Our target is a Bacillus protein of the MmcQ/YjbR family of DNA-binding proteins, or possibly one domain of it. The site combines helices, strands and loops, with aromatic side chains and methionines among charged residues.

Here is the target: MNLVGKYSWLVDSIHSYKGAVCEWKAEWEADRFLIANKMFGMLGHNKEGEEIITLKCRPDQNEEYQNMYSHITPGYYMNKTHWISIQLEHSDAPKEFILSCLKDSYDLVYKALPKKVKIEIEKYPVNDE

And here is our starting minibinder, 63 residues long: QPNITLEEFKELFRAGMYLIRKKGVDPDDVYKELRKVAGKDAAIMLYFAIQEKLMALEEFEDQ

Computed backbone of the complex, before any changes:
């Protein structure tokens, strides 16, 4: 199943994020969203076969988001304090909210990068077509 | 969902951290070795736990 095509509204948004790429990882059967080879999102399936996007999240917001939306659960595979998973098919979370979570995840991972790496990323313009 | 005990997970986490930080092994190669020993699901979980720890250490050291 080609989740990148099915969820293009989500995947295509990362083109505005400096240095962000989406990479198919065959060994994991998932697409990884990466900045400087560090993951800020994983698009794949949980063990029940549901289509999920797994994103980094601030711990203080993690529980709040799970209480707001039934389709948001603790991060699959990931540290449950720092990551959430959002079911995408028939999600009760609005697309705009999911997109804000994606941007927040990118920002959290970007912020943690070494200064030298950030400087290198900032040398190049984003793809803003 | 991993098919290993918590103590086995902790031991593999420490081994993976050692290989990356002290021996300079590529994290993707560490993942491949972890997969052989612990299976796919545990290896993915270990990879992410290791990467989160590495990022926290890099952020601290960079400040």
């Amino acid at each position: 199943m080609n989740l990148v095509g099915k969820y293009s509204w989500l995947v295509d948004s990362i083109h505005s994020y400096k240095g962000a790429v989406c990479e198919w990882k065959a060994e994991w059967e998932a697409d990884r969203f990466l900045i400087a080879n560090k993951m800020f999102g994983m698009l794949g399936h949980n063990k029940e076969g549901e289509e999920i996007i797994t994103l980094k999240c601030r711990p203080d917001q993690n529980e709040e988001y799970q209480n707001m939306y039934s389709h948001i659960t603790p991060g699959y595979y990931m540290n449950k304090t720092h990551w959430i998973s959002i079911q995408l098919e028939h999600s009760d979370a609005p697309k705009e909210f999911i997109l804000s979570c994606l941007k927040d995840s990118y920002d959290l991972v970007y912020k943690a990068l070494p200064k030298k790496v950030k400087i290198e990323i900032e040398k190049y313009p984003v793809n803003d077509e | 969902q991993p098919n290993i005990t918590l103590e086995e997970f902790k031991e593999l986490f420490r081994a993976g951290m050692y290989l990356i930080r002290k021996k300079g092994v590529d994290p993707d190669d560490v993942y491949k070795e972890l997969r052989k020993v612990a299976g796919k699901d545990a290896a993915i979980m270990l990879y992410f736990a290791i990467q989160e720890k590495l990022m926290a250490l890099e952020e601290f050291e960079d400040q």

Nothing has been tested at the bench, so every structure and effect on binding comes from a model. The binder meets the site mostly with its third helix, helped by its second. Each mutant is made from the current lead and compared with it.

We begin with Asp41Glu/Phe48Val/Met55Gln/Asp62Val. On the target, Asp41 hydrogen-bonds to Tyr77, Phe48 nestles among Trp28, Met39, Met42, Tyr77 and Met78, Met55 meets Lys38 and Val109, and Asp62 reaches Pro114 and Lys115. Predicted affinity decreases sharply. The model cannot place this mutant reliably, and we cannot blame any single change.

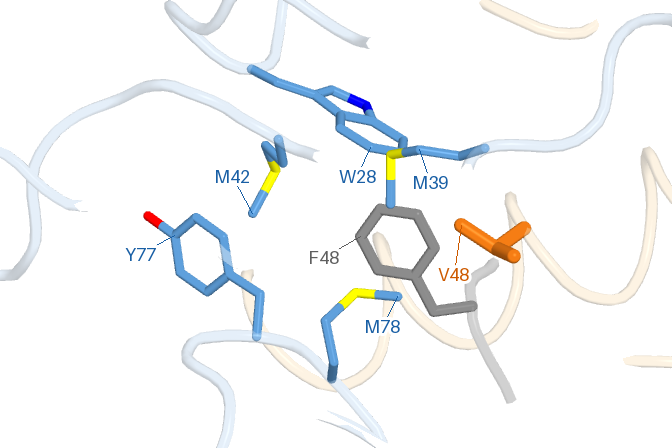
Phe48Val near target Trp28, Met39, Met42, Tyr77 and Met78, with the old side chain gray, the new one orange and target residues blue. In every panel, a dashed line is a polar contact in that particular model; the discussion ignores those that don't recur across predictions.

Next is Lys40Arg/Asp41Asn/Tyr47Trp/Glu59Arg. Lys40 pairs with the target's Glu29 and, like Tyr47, rests against its Trp28; Asp41 holds its Tyr77, and Glu59 touches its Ala112. For binding, the combination is predicted to be very harmful. No dependable complex emerges, so contacts offer no explanation.

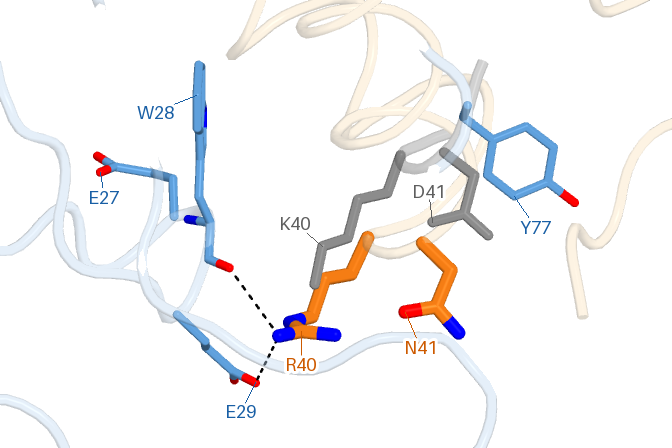
Lys40Arg and Asp41Asn beside target Glu27, Trp28, Glu29 and Tyr77.

Ile44Tyr replaces a side chain lying against the target's Trp28 and Tyr77. The model expects binding to fall. The pose becomes uncertain; perhaps tyrosine is too bulky beside those two rings.

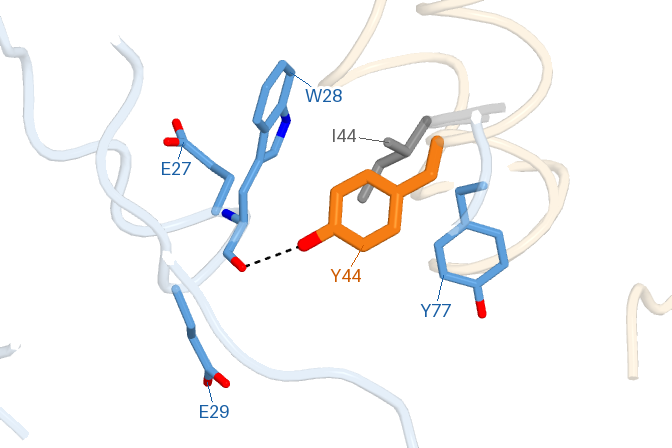
Ile44Tyr with target Glu27, Trp28, Glu29 and Tyr77.

Phe48Asn removes the ring from the target's cluster of aromatics and methionines. The predicted binding outlook is strongly positive, and this becomes the current lead. Asn48 keeps only target Trp28 and Met78, while binder Glu52 loses its hydrogen bond to target Trp83, and binder Met55 leaves target Val109. Those losses hardly explain a gain, but a smaller, polar residue may let the helix seat more comfortably.

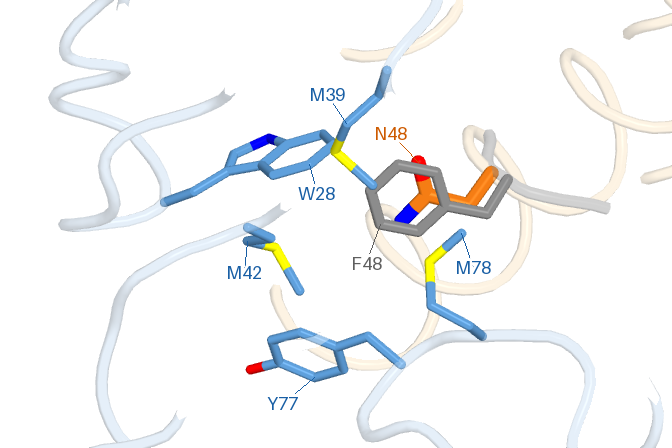
Phe48Asn among target Trp28, Met39, Met42, Tyr77 and Met78.

Ala42Thr alters a third-helix residue with no lasting target contact. Our model suggests that recognition is essentially unaffected. Threonine makes no steady contact either, which probably explains it, and we keep alanine.

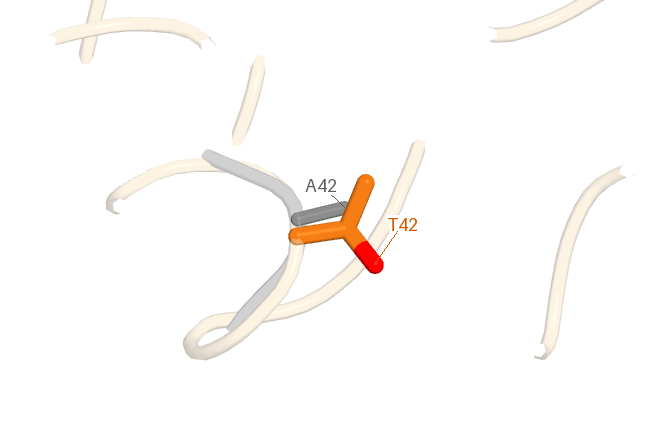
Ala42Thr, with no target residue close enough to draw.

Now consider Lys40Tyr/Asp41Met/Ile44Trp/Glu59Met. The first three original residues engage the target's Trp28, Glu29 and Tyr77, and the last its Ala112. Computed affinity drops steeply. No trustworthy pose is found; lost polar partners and added bulk are both plausible causes.

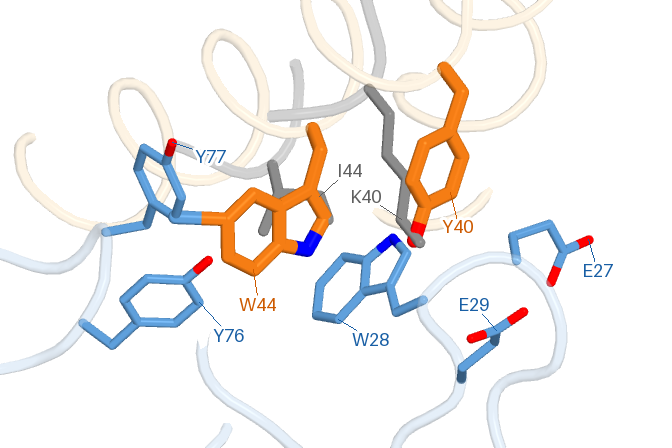
Ile44Trp and Lys40Tyr near target Glu27, Trp28, Glu29, Tyr76 and Tyr77.

Glu58Val changes a residue that, in the current lead, forms a salt bridge with the target's Lys38. The model judges this very harmful to binding. Valine instead touches target Pro114, which binder Asp62 lets go. A small nonpolar contact seems a poor trade for the charge pair.

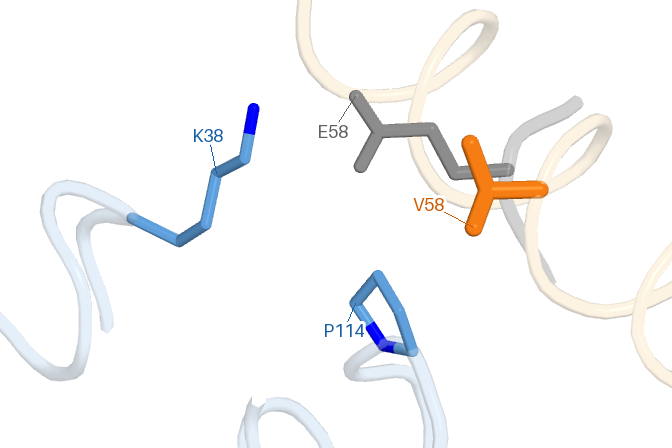
Glu58Val with target Lys38 and Pro114.

Lys40Tyr/Ile44Trp/Gln51Tyr/Met55Tyr introduces aromatics along the helix. Lys40 and Ile44 flank the target's Trp28, Gln51 grazes its Lys38, and Met55 lies against its Lys38 and Ala112. The model expects binding to fall a long way. The binder finds no convincing placement, possibly because so many rings crowd the interface.

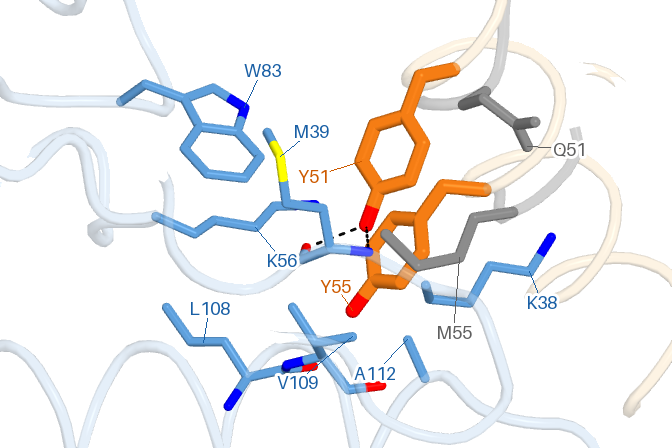
Met55Tyr and Gln51Tyr near target Lys38, Met39, Lys56, Trp83, Leu108, Val109 and Ala112.

Then comes Asp28Leu/Lys40Arg/Glu52Pro/Asp62Leu. On the target, the binder's Asp28 brushes Lys25, Lys40 pairs with Glu29, Glu52 pairs with Lys56, and Asp62 hydrogen-bonds to the backbone of Lys115. The predicted outlook is strongly negative. There is no reliable pose to inspect. Proline could disrupt the helix, and three acids disappear, but we cannot separate these effects.

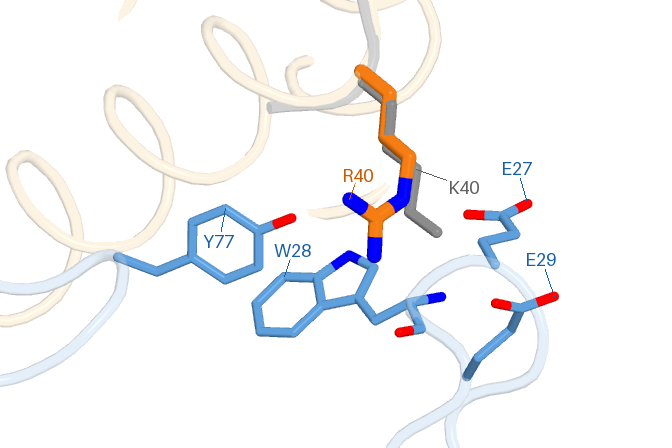
Lys40Arg, laid onto the earlier design's pose, with target Glu27, Trp28, Glu29 and Tyr77.

Glu52Arg reverses the charge of a residue that bridges to the target's Lys56 and leans on its Trp83. Our model suggests that this greatly hinders recognition. The placement is unresolved, but a positive charge facing lysine would probably be repelled.

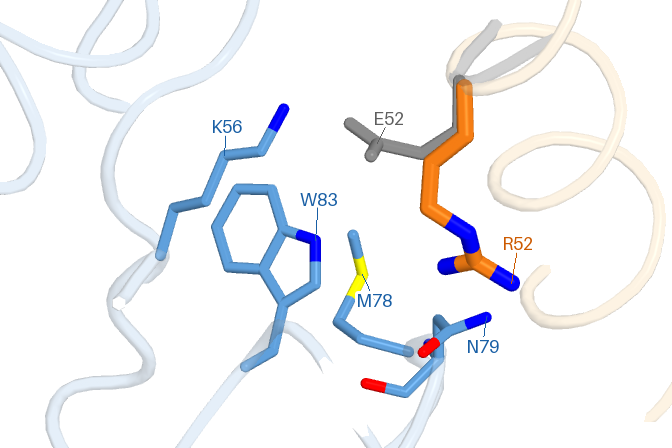
Glu52Arg, laid onto the earlier design's pose, with target Lys56, Met78, Asn79 and Trp83.

Glu52Gln takes that same partner of target Lys56 and Trp83 and neutralizes it. Predicted affinity decreases, though less severely. Glutamine keeps Trp83 and hydrogen-bonds to Lys56, while binder Met55 slips off target Ala112. Acid beats amide, and amide beats base, so charge itself appears to matter here.

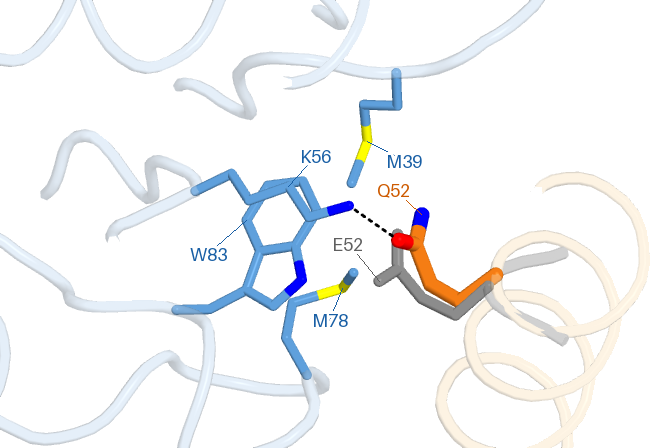
Glu52Gln with target Met39, Lys56, Met78 and Trp83.

With Glu58Lys we return to the partner of the target's Lys38. The change is predicted to be highly detrimental to binding. The new lysine lies against target Pro114; binder Met55 regains target Val109, but binder Lys40 loses its bridge to target Glu29. Giving up the acid at 58 may shift the whole helix.

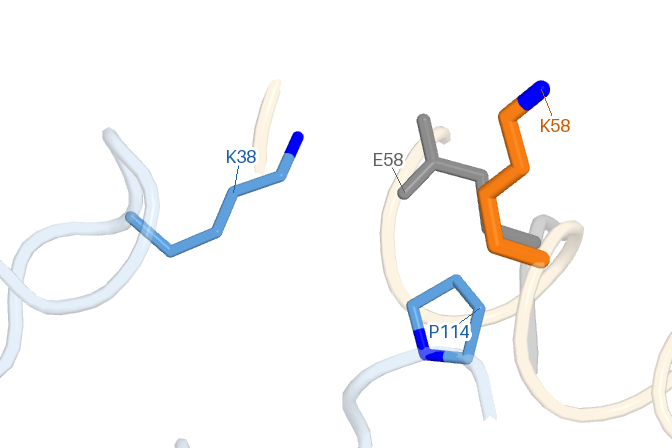
Glu58Lys with target Lys38 and Pro114.

Glu58Pro also replaces the acid facing target Lys38. The model expects binding to fall markedly. Proline makes no stable target contact, and binder Glu59 loses target Ala112. The helix may distort, but the missing salt bridge, shared by all three replacements, is the simplest explanation.

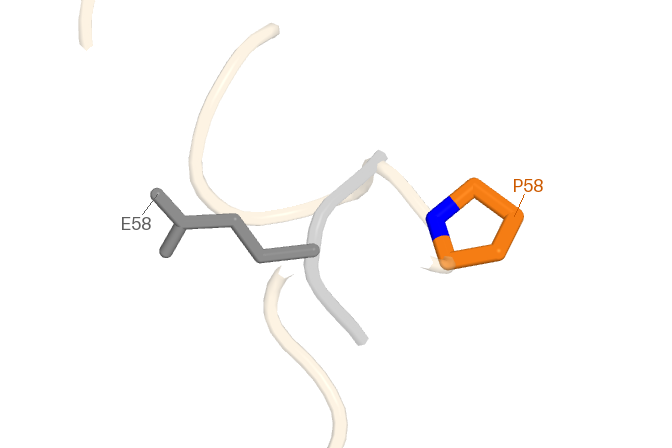
Glu58Pro, with the old binder laid onto the new pose and no target residue close enough to draw.

Asn48Ile puts a hydrophobic side chain where asparagine touches the target's Trp28 and Met78. The computed outlook for binding is strongly negative. Isoleucine keeps both contacts and adds target Met39, so lost packing is not the explanation. With phenylalanine also trailing asparagine, this spot seems to prefer something small and polar.

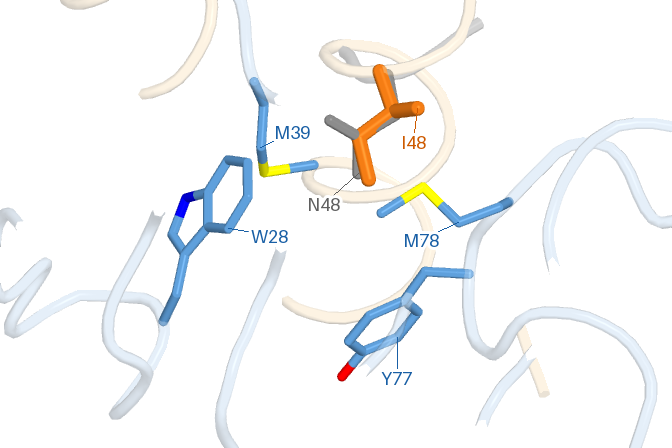
Asn48Ile among target Trp28, Met39, Tyr77 and Met78.

Now take Tyr31Phe/Lys32Arg/Lys40Arg/Leu54Val. On the target, Tyr31 touches Glu27 and hydrogen-bonds to Trp28, Lys32 skims Glu27, and Lys40 engages Trp28 and Glu29; Leu54 has no steady partner. Our model suggests that this enhances recognition, and it becomes the current lead.

Arg40 keeps the lysine's contacts and adds hydrogen bonds to target Tyr77 and the backbone of target Glu27 and Trp28. Arg32 forms a salt bridge with that Glu27, despite the target's positive Lys25 nearby. Phe31 keeps its packing without the hydrogen bond, Val54 grazes target Lys38, and binder Arg35 releases the Glu27 backbone. The richer polar network may explain the gain, but no change is isolated, and Lys40Arg also appeared in two poorly rated mutants.

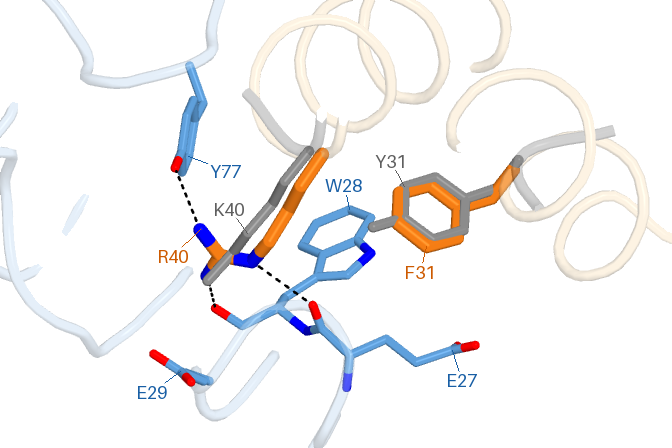
Lys40Arg and Tyr31Phe with target Glu27, Trp28, Glu29 and Tyr77.

Met45Thr shortens a side chain resting on the target's Tyr77. Predicted affinity is roughly maintained. Threonine only brushes that ring, and binder Arg40 loses its hydrogen bond to it, suggesting that neither contact is essential. Methionine stays.

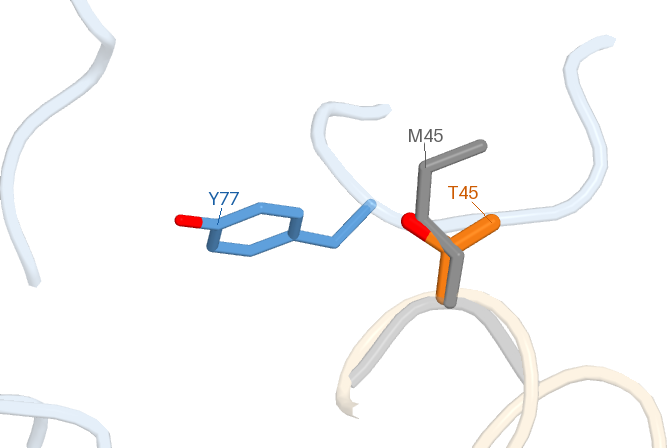
Met45Thr beside target Tyr77.

Our best design therefore carries Tyr31Phe/Lys32Arg/Lys40Arg/Phe48Asn/Leu54Val. It has a confidently modelled interface and is predicted to bind far better than the starting binder.

Here is its sequence: QPNITLEEFKELFRAGMYLIRKKGVDPDDVFRELRKVAGRDAAIMLYNAIQEKVMALEEFEDQ

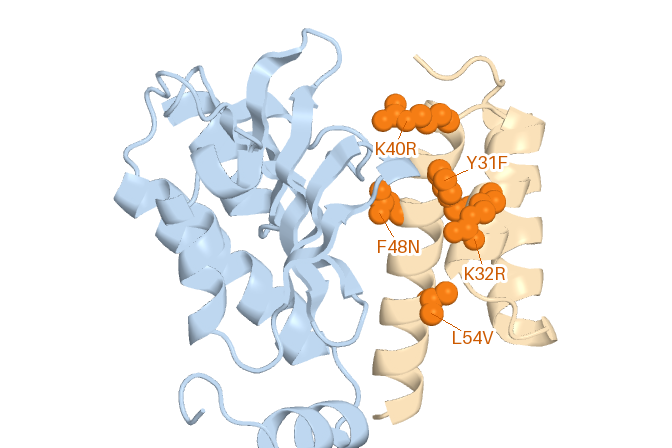
The final complex, with the target pale blue, the binder pale orange and side chains differing from the start as orange spheres.

So what does this target want? The predictions favor glutamates at binder positions 52 and 58, facing the target's Lys56 and Lys38, and a small polar asparagine at 48, beside its Trp28 and Met78. They keep the compact, hydrophobic Ile44 against target Trp28 and Tyr77, with binder Phe31, Tyr47 and Asp41 around those rings. Arginines at 32 and 40 suit the target's Glu27 and Glu29, though they are supported only as part of a combination. Binder Met55, Glu59 and Asp62 complete the interface from target Lys38 to Lys115, but are never varied alone, while positions 42 and 45 tolerate threonine. The predictions argue against removing or reversing the charge at 52 or 58, placing a large aromatic at 44, or filling 48 with a hydrophobic side chain just to touch more of the target.